# Design review: an antibody Fv against a DUF732 domain-containing protein

Target, a DUF732 domain-containing protein: MKLIARTAAAAVLLSLPMTLAACGGGGSKPSKADAATGYAKIMQSKGISSSVANKVATCTLDKTYDKLSAKTLNAMKSGSSSSKGDAKDETTLKNATTTCATAAVKGS

Starting Fv, numbered sequentially along each chain: VH: EVQLVESGGGLVQPGGSLRLSCAASGYTISNYPTHWVRQAPGKGLEWVGYNLPLILNENYNEKFKGRFTISSDKSKNTAYLQMNSLRAEDTAVYYCSRTVEYWAFDYWGQGTLVTVSS VL: DIQMTQSPSSLSASVGDRVTITCRASQAIDDELAWYQQKPGKAPKLLIYSASTLQTGVPSRFSGSGSGTDFTLTISSLQPEDFATYYCQEGYSSPFTFGQGTKVEIK

Predicted complex (target, then binder):
Amino acid sequence: MKLIARTAAAAVLLSLPMTLAACGGGGSKPSKADAATGYAKIMQSKGISSSVANKVATCTLDKTYDKLSAKTLNAMKSGSSSSKGDAKDETTLKNATTTCATAAVKGS
Amino acid sequence: EVQLVESGGGLVQPGGSLRLSCAASGYTISNYPTHWVRQAPGKGLEWVGYNLPLILNENYNEKFKGRFTISSDKSKNTAYLQMNSLRAEDTAVYYCSRTVEYWAFDYWGQGTLVTVSS
Amino acid sequence: DIQMTQSPSSLSASVGDRVTITCRASQAIDDELAWYQQKPGKAPKLLIYSASTLQTGVPSRFSGSGSGTDFTLTISSLQPEDFATYYCQEGYSSPFTFGQGTKVEIK
């Protein structure tokens, strides 16, 4: 199985690296709004417009906030793509981000 | 396997226009940012911009101030670089590439040479 | 905009040598740095992404380290096919920028 054949679309918008991390919790969960703001900041740093970044991030957190670990949510809140989420959350986040990106351009 | 193939380079006069093509195979081009990166003879690499059709997003190096436009045609799985108001300083090999996670350029085309000369 | 400064601009080395190339960012870029190899007349080839992750198919003699502003590419035992120009690139924020390159030449 080749990593290059990974499913594409959400991966380029998901600037949040994941790790099979170590033991240890991610701390307390940040607010949905703070996580969305940070996630949008990561996208904007890559040249994605603030309108699209905010729509996608808000939509993604609306769908996933209750499913994502505190580690992943705090990595999003950080607004930095060097903060790592929990690898168990990767599929959930990629799927929601892809859905929300599609919705953002259709005027959802 | 992923492949990118540039075409459309050549000799053009200052003030002229040229459209470069980047034909992609092995993936759906509209789902990844397609970048153009140029290299003047004997010089380093310079990022031009990208287009990401999935979210209708474009982003450009301000140096090119609306002279260059990146677009795509999903039905041909091809990206384009439209260059207008060309100057001698635009003489370079032009590469197309894509980014994936972590915004690194994992596949590149072979490049196409653009020469802007009287 | 982020400036990427490579050092040295060129170096001469022999087969078997350990080669170290550095790259400095004008502001912190966390680990969002990639290294590329380019041979004359060819496109760049990705060696390392995320500062230290080796791209599939790249020989293990290549390694990367660093975070923040200071990054290093190391070739542990230089081979004849490694004589090329090497570039670093930040993926942290647009406009995405490259270092000016380091030419590795045969001694």

All structures and binding outcomes here are computed predictions, not measurements.

## Design 1: heavy-chain L56G/light-chain E32W

The L56G/E32W change sharply decreased predicted affinity relative to the starting design, which remained the baseline. Light-chain Glu32, in CDR-L1, had formed a salt bridge with target Lys46 and a hydrogen bond with target Ser81, whereas heavy-chain Leu56, in CDR-H2, only grazed target Val105. The mutant could not be placed reliably. Replacing a charge partner with a bulky, neutral indole was the likelier cause.

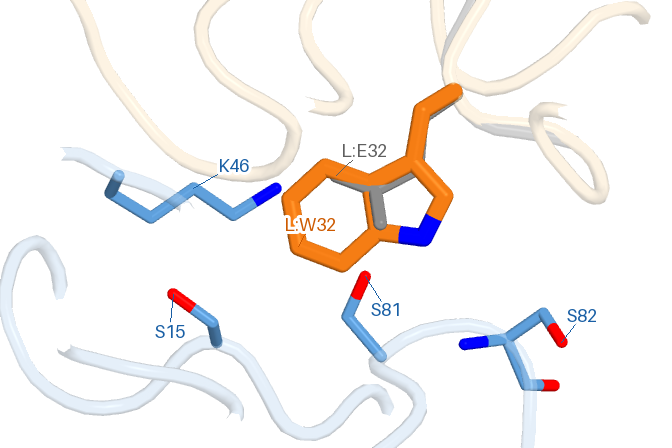
Light-chain E32W overlaid on the baseline pose near target Lys46 and Ser81, with the old side chain gray, the new one orange and target residues blue. In every panel, a dashed line is a polar contact in that particular model; some don't hold up in repeat predictions, and the text doesn't count them.

## Design 2: heavy-chain P33T/light-chain E32W

P33T/E32W was a large regression in predicted binding, with no dependable pose. Heavy-chain Pro33, in CDR-H1, had rested against target Val12, and threonine would make that spot more polar and flexible. Its effect could not be separated from the repeated loss of the light-chain Glu32 salt bridge.

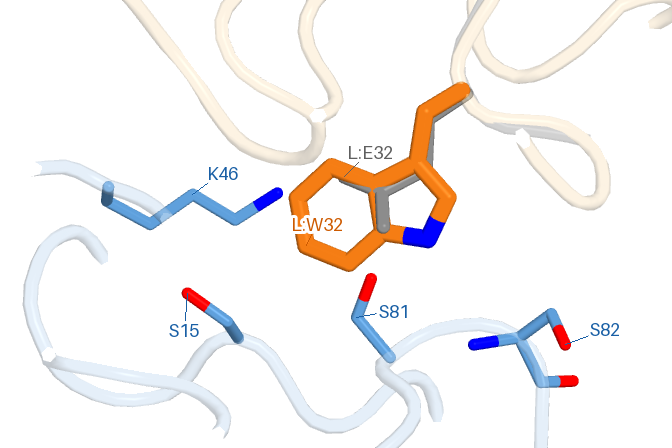
Light-chain E32W overlaid on the baseline pose beside target Ser15, Lys46, Ser81 and Ser82.

## Design 3: heavy-chain L54G/light-chain S94R

The modeling suggested that L54G/S94R greatly loosened binding, and it left the pose unresolved. Heavy-chain Leu54, in CDR-H2, had covered Ala9 on the target's N-terminal helix, a nonpolar contact that glycine could not supply. Light-chain Ser94, in CDR-L3, had made a backbone-to-backbone hydrogen bond with target Ser45. Arginine could keep that bond in principle, but may have brought too much bulk and positive charge near target Lys46.

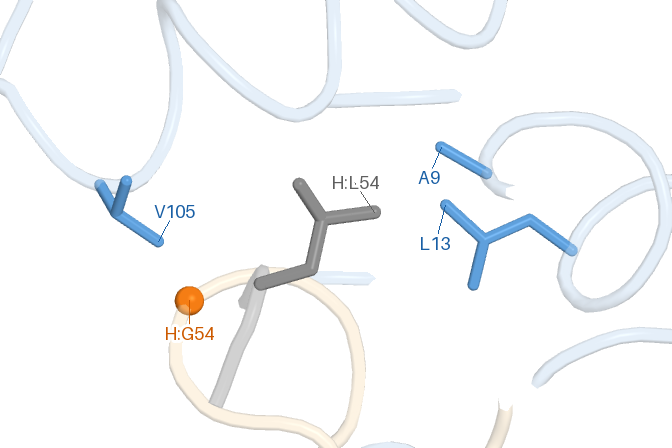
Heavy-chain L54G overlaid on the baseline pose near target Ala9, Leu13 and Val105.

## Design 4: heavy-chain N31S/light-chain D30S

Given N31S/D30S, binding was expected to improve, and both mutations entered the baseline. Light-chain Ser30, in CDR-L1, lay against target Ser82 just as the aspartate had. Heavy-chain Ser31, in CDR-H1, only brushed target Ala9, where the asparagine had packed, and heavy-chain Leu54 also lost its packing on that alanine. These contacts did not explain the gain.

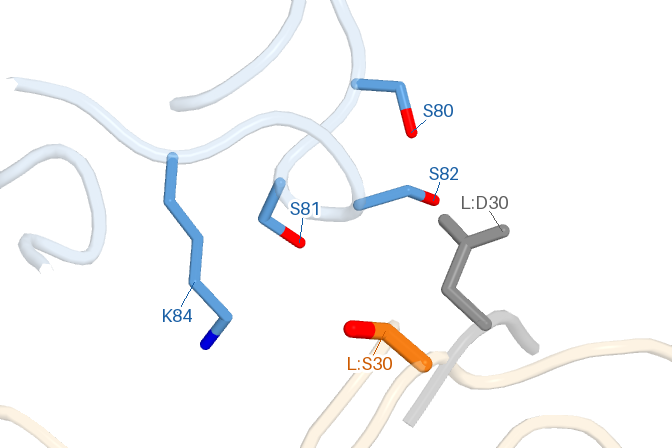
Light-chain D30S beside target Ser80, Ser81, Ser82 and Lys84.

## Design 5: light-chain S93T/F96A

Within CDR-L3, the S93T/F96A change severely reduced predicted affinity and was dropped. Light-chain Ser93 had sat against target Ser45, and light-chain Phe96 against target Lys46. No trustworthy complex emerged. An aromatic ring can shelter the hydrocarbon stem of a lysine, so shrinking it to alanine seemed more damaging than adding threonine's methyl group, although neither was tested alone.

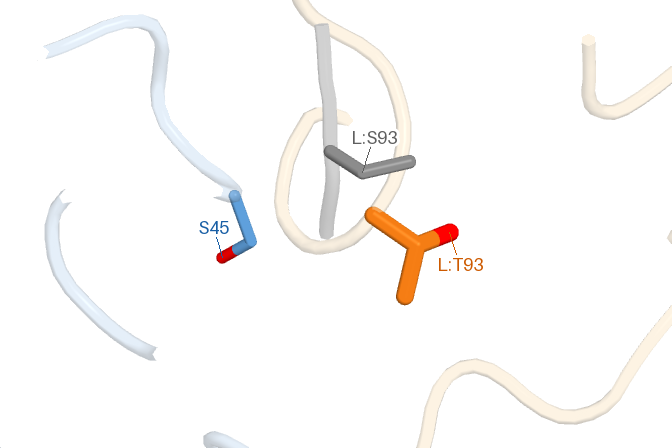
Light-chain S93T overlaid on the baseline pose next to target Ser45.

## Design 6: heavy-chain Y50E/L56V

Y50E/L56V fell far behind the baseline in predicted binding and gave no convincing pose. In CDR-H2, heavy-chain Tyr50 had hydrogen-bonded to the backbone of target Lys46, while heavy-chain Leu56 had by then settled against target Val105. Glutamate is shorter than tyrosine and cannot normally donate a hydrogen bond to a carbonyl. Valine may also have fallen short of the leucine's contact.

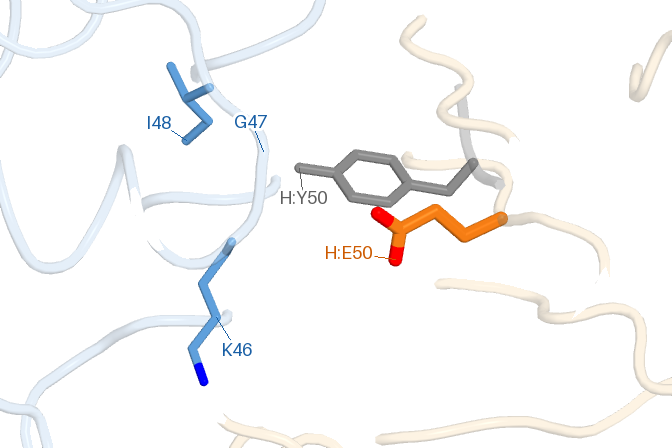
Heavy-chain Y50E near target Lys46, Gly47 and Ile48.

## Design 7: heavy-chain Y32D/Y50R

Modeling indicated that Y32D/Y50R made binding much looser, again without a settled pose. Heavy-chain Tyr32, in CDR-H1, had no persistent target contact to lose, so suspicion fell on heavy-chain Tyr50 and its bond to the target Lys46 backbone. Designs with either charge at that position had now lost the pose, suggesting a need for the neutral ring and its hydroxyl, though each carried another mutation.

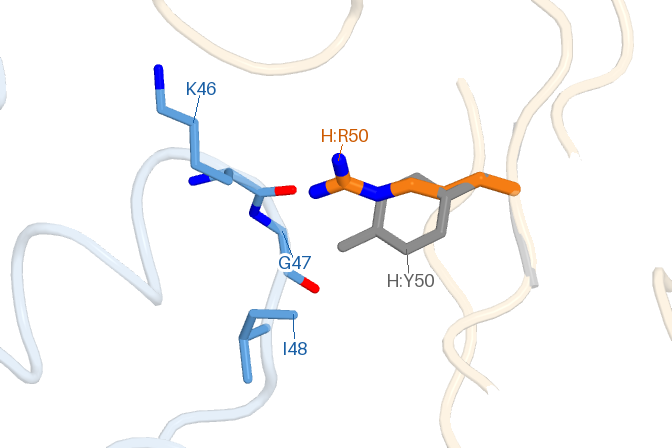
Heavy-chain Y50R overlaid on the baseline pose near target Lys46, Gly47 and Ile48.

## Design 8: heavy-chain E101Y/light-chain E32W

With E101Y/E32W, the expected binding was greatly diminished, and the Fv had no clear placement. Heavy-chain Glu101, in CDR-H3, had paired with target Lys94 while lying close to the like charge of target Glu90. Tyrosine would remove both the attraction and the repulsion. Because light-chain Glu32 was also replaced, the result said little about that trade.

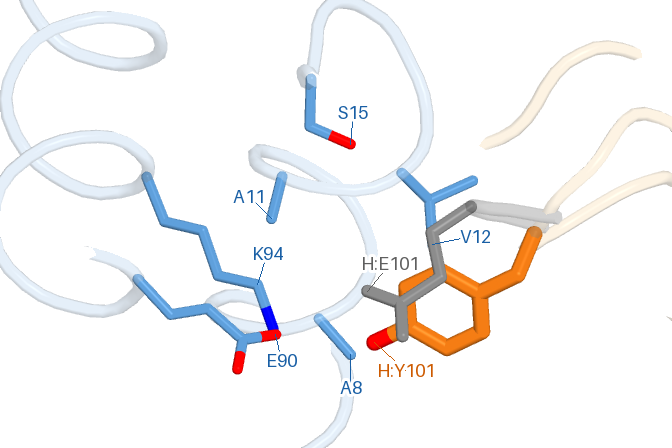
Heavy-chain E101Y overlaid on the baseline pose near target Ala11, Glu90 and Lys94.

## Design 9: heavy-chain L54M/light-chain E32A

The L54M/E32A change lowered predicted affinity steeply and yielded no reliable complex. Heavy-chain Leu54 had only skimmed target Leu13, Ala101, Thr102 and Val105, and methionine kept its nonpolar character. Alanine at light-chain position 32 removed the links to target Lys46 and Ser81 without adding bulk. The missing carboxylate, and not just crowding by tryptophan, therefore looked important.

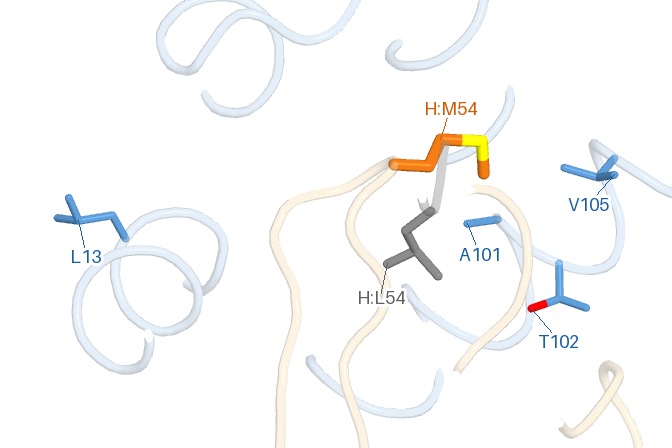
Heavy-chain L54M among target Leu13, Ala101, Thr102 and Val105.

## Design 10: light-chain S30D/E32D

S30D/E32D marked a major predicted regression, with the pose undetermined. Light-chain Ser30, next to target Ser82, reverted to the aspartate that the starting complex had accommodated, which pointed toward E32D as the larger problem. Aspartate kept the charge but was one methylene shorter, perhaps too short to engage target Lys46 and Ser81.

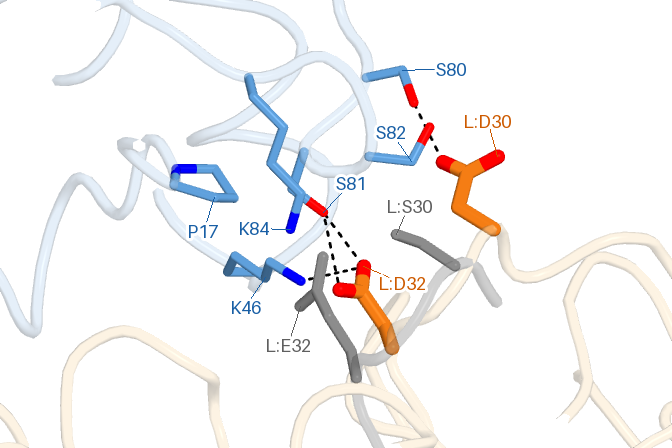
Light-chain S30D/E32D near target Lys46, Ser81, Ser82 and Lys84.

## Design 11: heavy-chain I55Y/L56G

The modeled complex suggested that I55Y/L56G left binding about the same, so the baseline stood. Heavy-chain Ile55, in CDR-H2, had nestled against target Ile48, Val52 and Ala101. Tyrosine kept Val52 but otherwise shifted to target Ala9, Leu13 and Val105, while heavy-chain Gly56 made no lasting contact.

Elsewhere, heavy-chain Ser31 reached target Ala5 and heavy-chain Tyr50 gained a hydrogen bond to the target Gly47 backbone. Heavy-chain Glu101 lost both its salt bridge to target Lys94 and its proximity to target Glu90. Gains and losses may have canceled. The tolerance of L56G here also supported E32W as the main liability in Design 1.

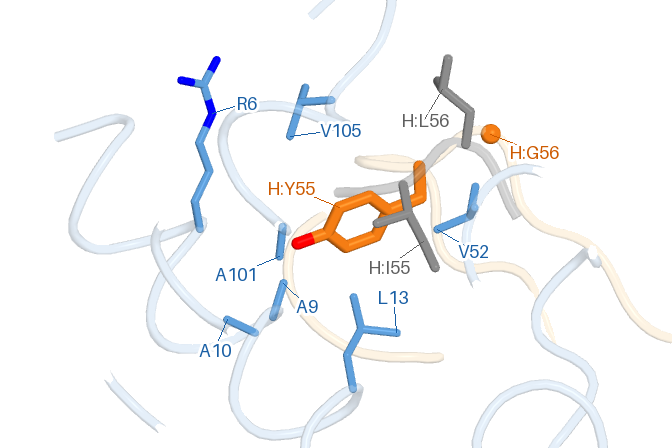
Heavy-chain I55Y/L56G near target Ala9, Leu13, Val52, Ala101 and Val105.

## Design 12: heavy-chain L56N/light-chain S93K

Given L56N/S93K, the model expected improved binding, and the pair was carried forward. Heavy-chain Asn56 made only glancing contact with target Val105, where leucine had packed, and light-chain Lys93 lay against target Ser45 as serine had. No new salt bridge appeared, and the contacts left the gain unexplained. Leucine at heavy-chain position 56 did appear dispensable, making Y50E the stronger suspect in Design 6.

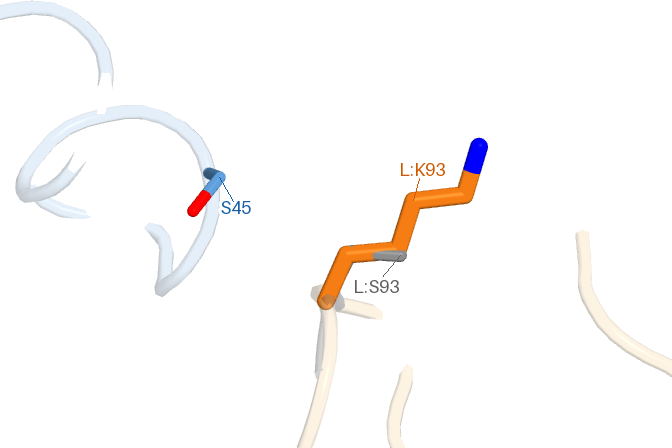
Light-chain S93K next to target Ser45.

## Design 13: heavy-chain P33T/light-chain E32W

On the updated baseline, P33T/E32W again caused a large drop in predicted affinity and produced no credible pose. Heavy-chain Pro33 had no stable target contact in this baseline, whereas light-chain Glu32 still held target Lys46 and Ser81. This strengthened the case for the glutamate, although proline could have helped shape its own loop.

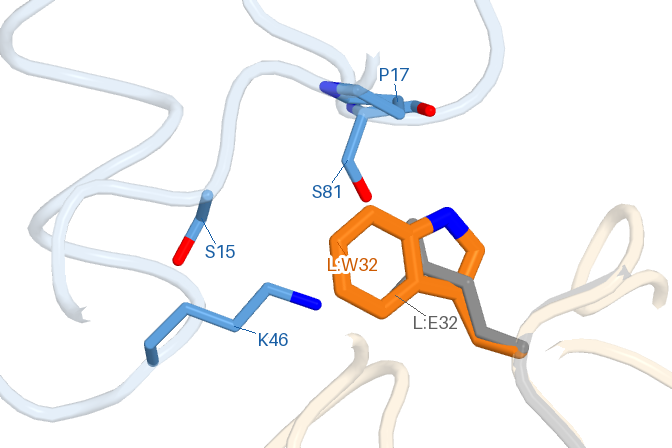
Light-chain E32W overlaid on the baseline pose beside target Ser15, Pro17, Lys46 and Ser81.

## Design 14: light-chain Y92M/S94Y

Y92M/S94Y was a substantial step back in predicted binding, and its placement was uncertain. In CDR-L3, light-chain Tyr92 had hydrogen-bonded to target Ser80 and Ser82 and, through its backbone, to target Lys46. Light-chain Ser94 had paired backbones with target Ser45. Methionine removed the ring and hydroxyl at position 92, while tyrosine, like arginine earlier, may have crowded the close approach at position 94.

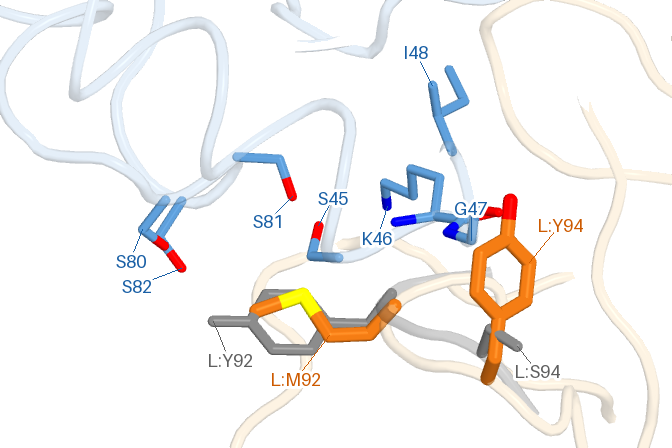
Light-chain Y92M/S94Y overlaid on the baseline pose near target Ser45, Lys46, Ser80 and Ser82.

## Design 15: heavy-chain L52F/light-chain Y92F

The modeled complex suggested that L52F/Y92F tightened binding, and it became the baseline. Heavy-chain Leu52, in CDR-H2, had scarcely reached target Leu13, but phenylalanine packed against both target Val12 and Leu13. Light-chain Phe92 gave up the hydrogen bonds to target Ser80 and Ser82 while keeping its backbone bond to target Lys46. Heavy-chain Tyr50 also gained a bond to the target Gly47 backbone. Fuller coverage of the nonpolar helix was a plausible source of the gain, though the mutations were not separated.

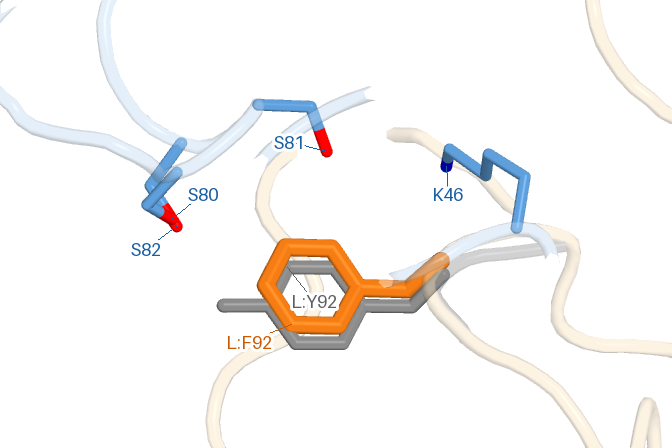
Light-chain Y92F near target Lys46, Ser80, Ser81 and Ser82.

## Design 16: heavy-chain Y32W/light-chain G91H

With Y32W/G91H, expected binding was essentially unaltered, and neither mutation was kept. Heavy-chain Tyr32 had come to rest on target Ala9, and tryptophan extended that contact to target Ala8 and Val12. Light-chain His91, in CDR-L3, retained glycine's backbone hydrogen bond to target Lys46. Either the extra packing added little or the histidine offset it.

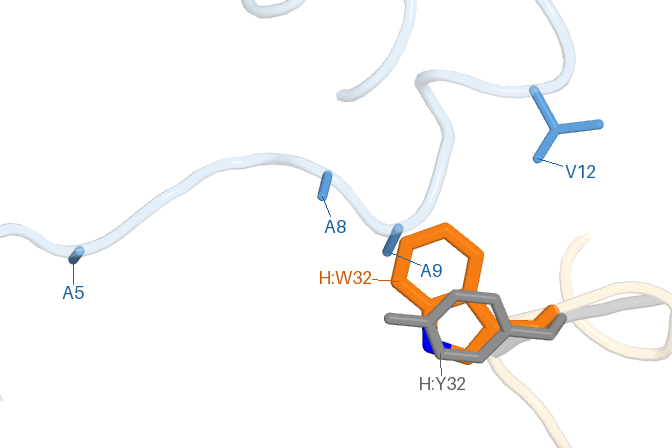
Heavy-chain Y32W against target Ala5, Ala8, Ala9 and Val12.

## The resulting design and the target's preferences

Design 15 was the best overall, combining heavy-chain N31S/L52F/L56N with light-chain D30S/Y92F/S93K. Its predicted binding was far better than the start's, with moderate confidence in the modeled interface.

Final sequence: VH: EVQLVESGGGLVQPGGSLRLSCAASGYTISSYPTHWVRQAPGKGLEWVGYNFPLINNENYNEKFKGRFTISSDKSKNTAYLQMNSLRAEDTAVYYCSRTVEYWAFDYWGQGTLVTVSS VL: DIQMTQSPSSLSASVGDRVTITCRASQAISDELAWYQQKPGKAPKLLIYSASTLQTGVPSRFSGSGSGTDFTLTISSLQPEDFATYYCQEGFKSPFTFGQGTKVEIK

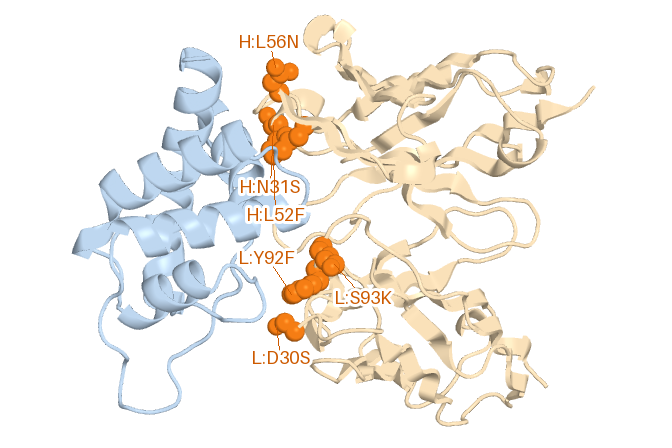
The whole final complex, with the target pale blue, the binder pale orange and side chains that differ from the start shown as orange spheres.

The predictions favored a close fit around target Lys46: glutamate at light-chain position 32, the ring of light-chain Phe96, and backbone hydrogen bonds from light-chain positions 91 and 92. Heavy-chain Tyr50 and Asn57 added hydrogen bonds along the target backbone between Lys46 and Ser49, and the small light-chain Ser94 paired with target Ser45.

They also favored nonpolar side chains on the target's N-terminal helix and its neighbors. Heavy-chain Phe52 covered target Val12 and Leu13, and heavy-chain Ile55 reached target Leu13, Ile48, Val52 and Val105. Heavy-chain Trp103 spanned target Val12, Ser15 and Lys46, and light-chain Asp31 and heavy-chain Glu101 paired with target Lys84 and Lys94, respectively. Trp103, Asn57 and Asp31 were never varied.

Heavy-chain position 56 and the hydroxyl of light-chain Tyr92 offered latitude, while extra aromatic bulk at heavy-chain positions 32 and 55 brought no net predicted gain in the pairs tried. Because all mutations came in pairs, single-position lessons remained inferences. The predictions argued most consistently against replacing light-chain Glu32, even with aspartate, and also against a charge at heavy-chain position 50, a large side chain at light-chain position 94, or losing the ring at light-chain position 96.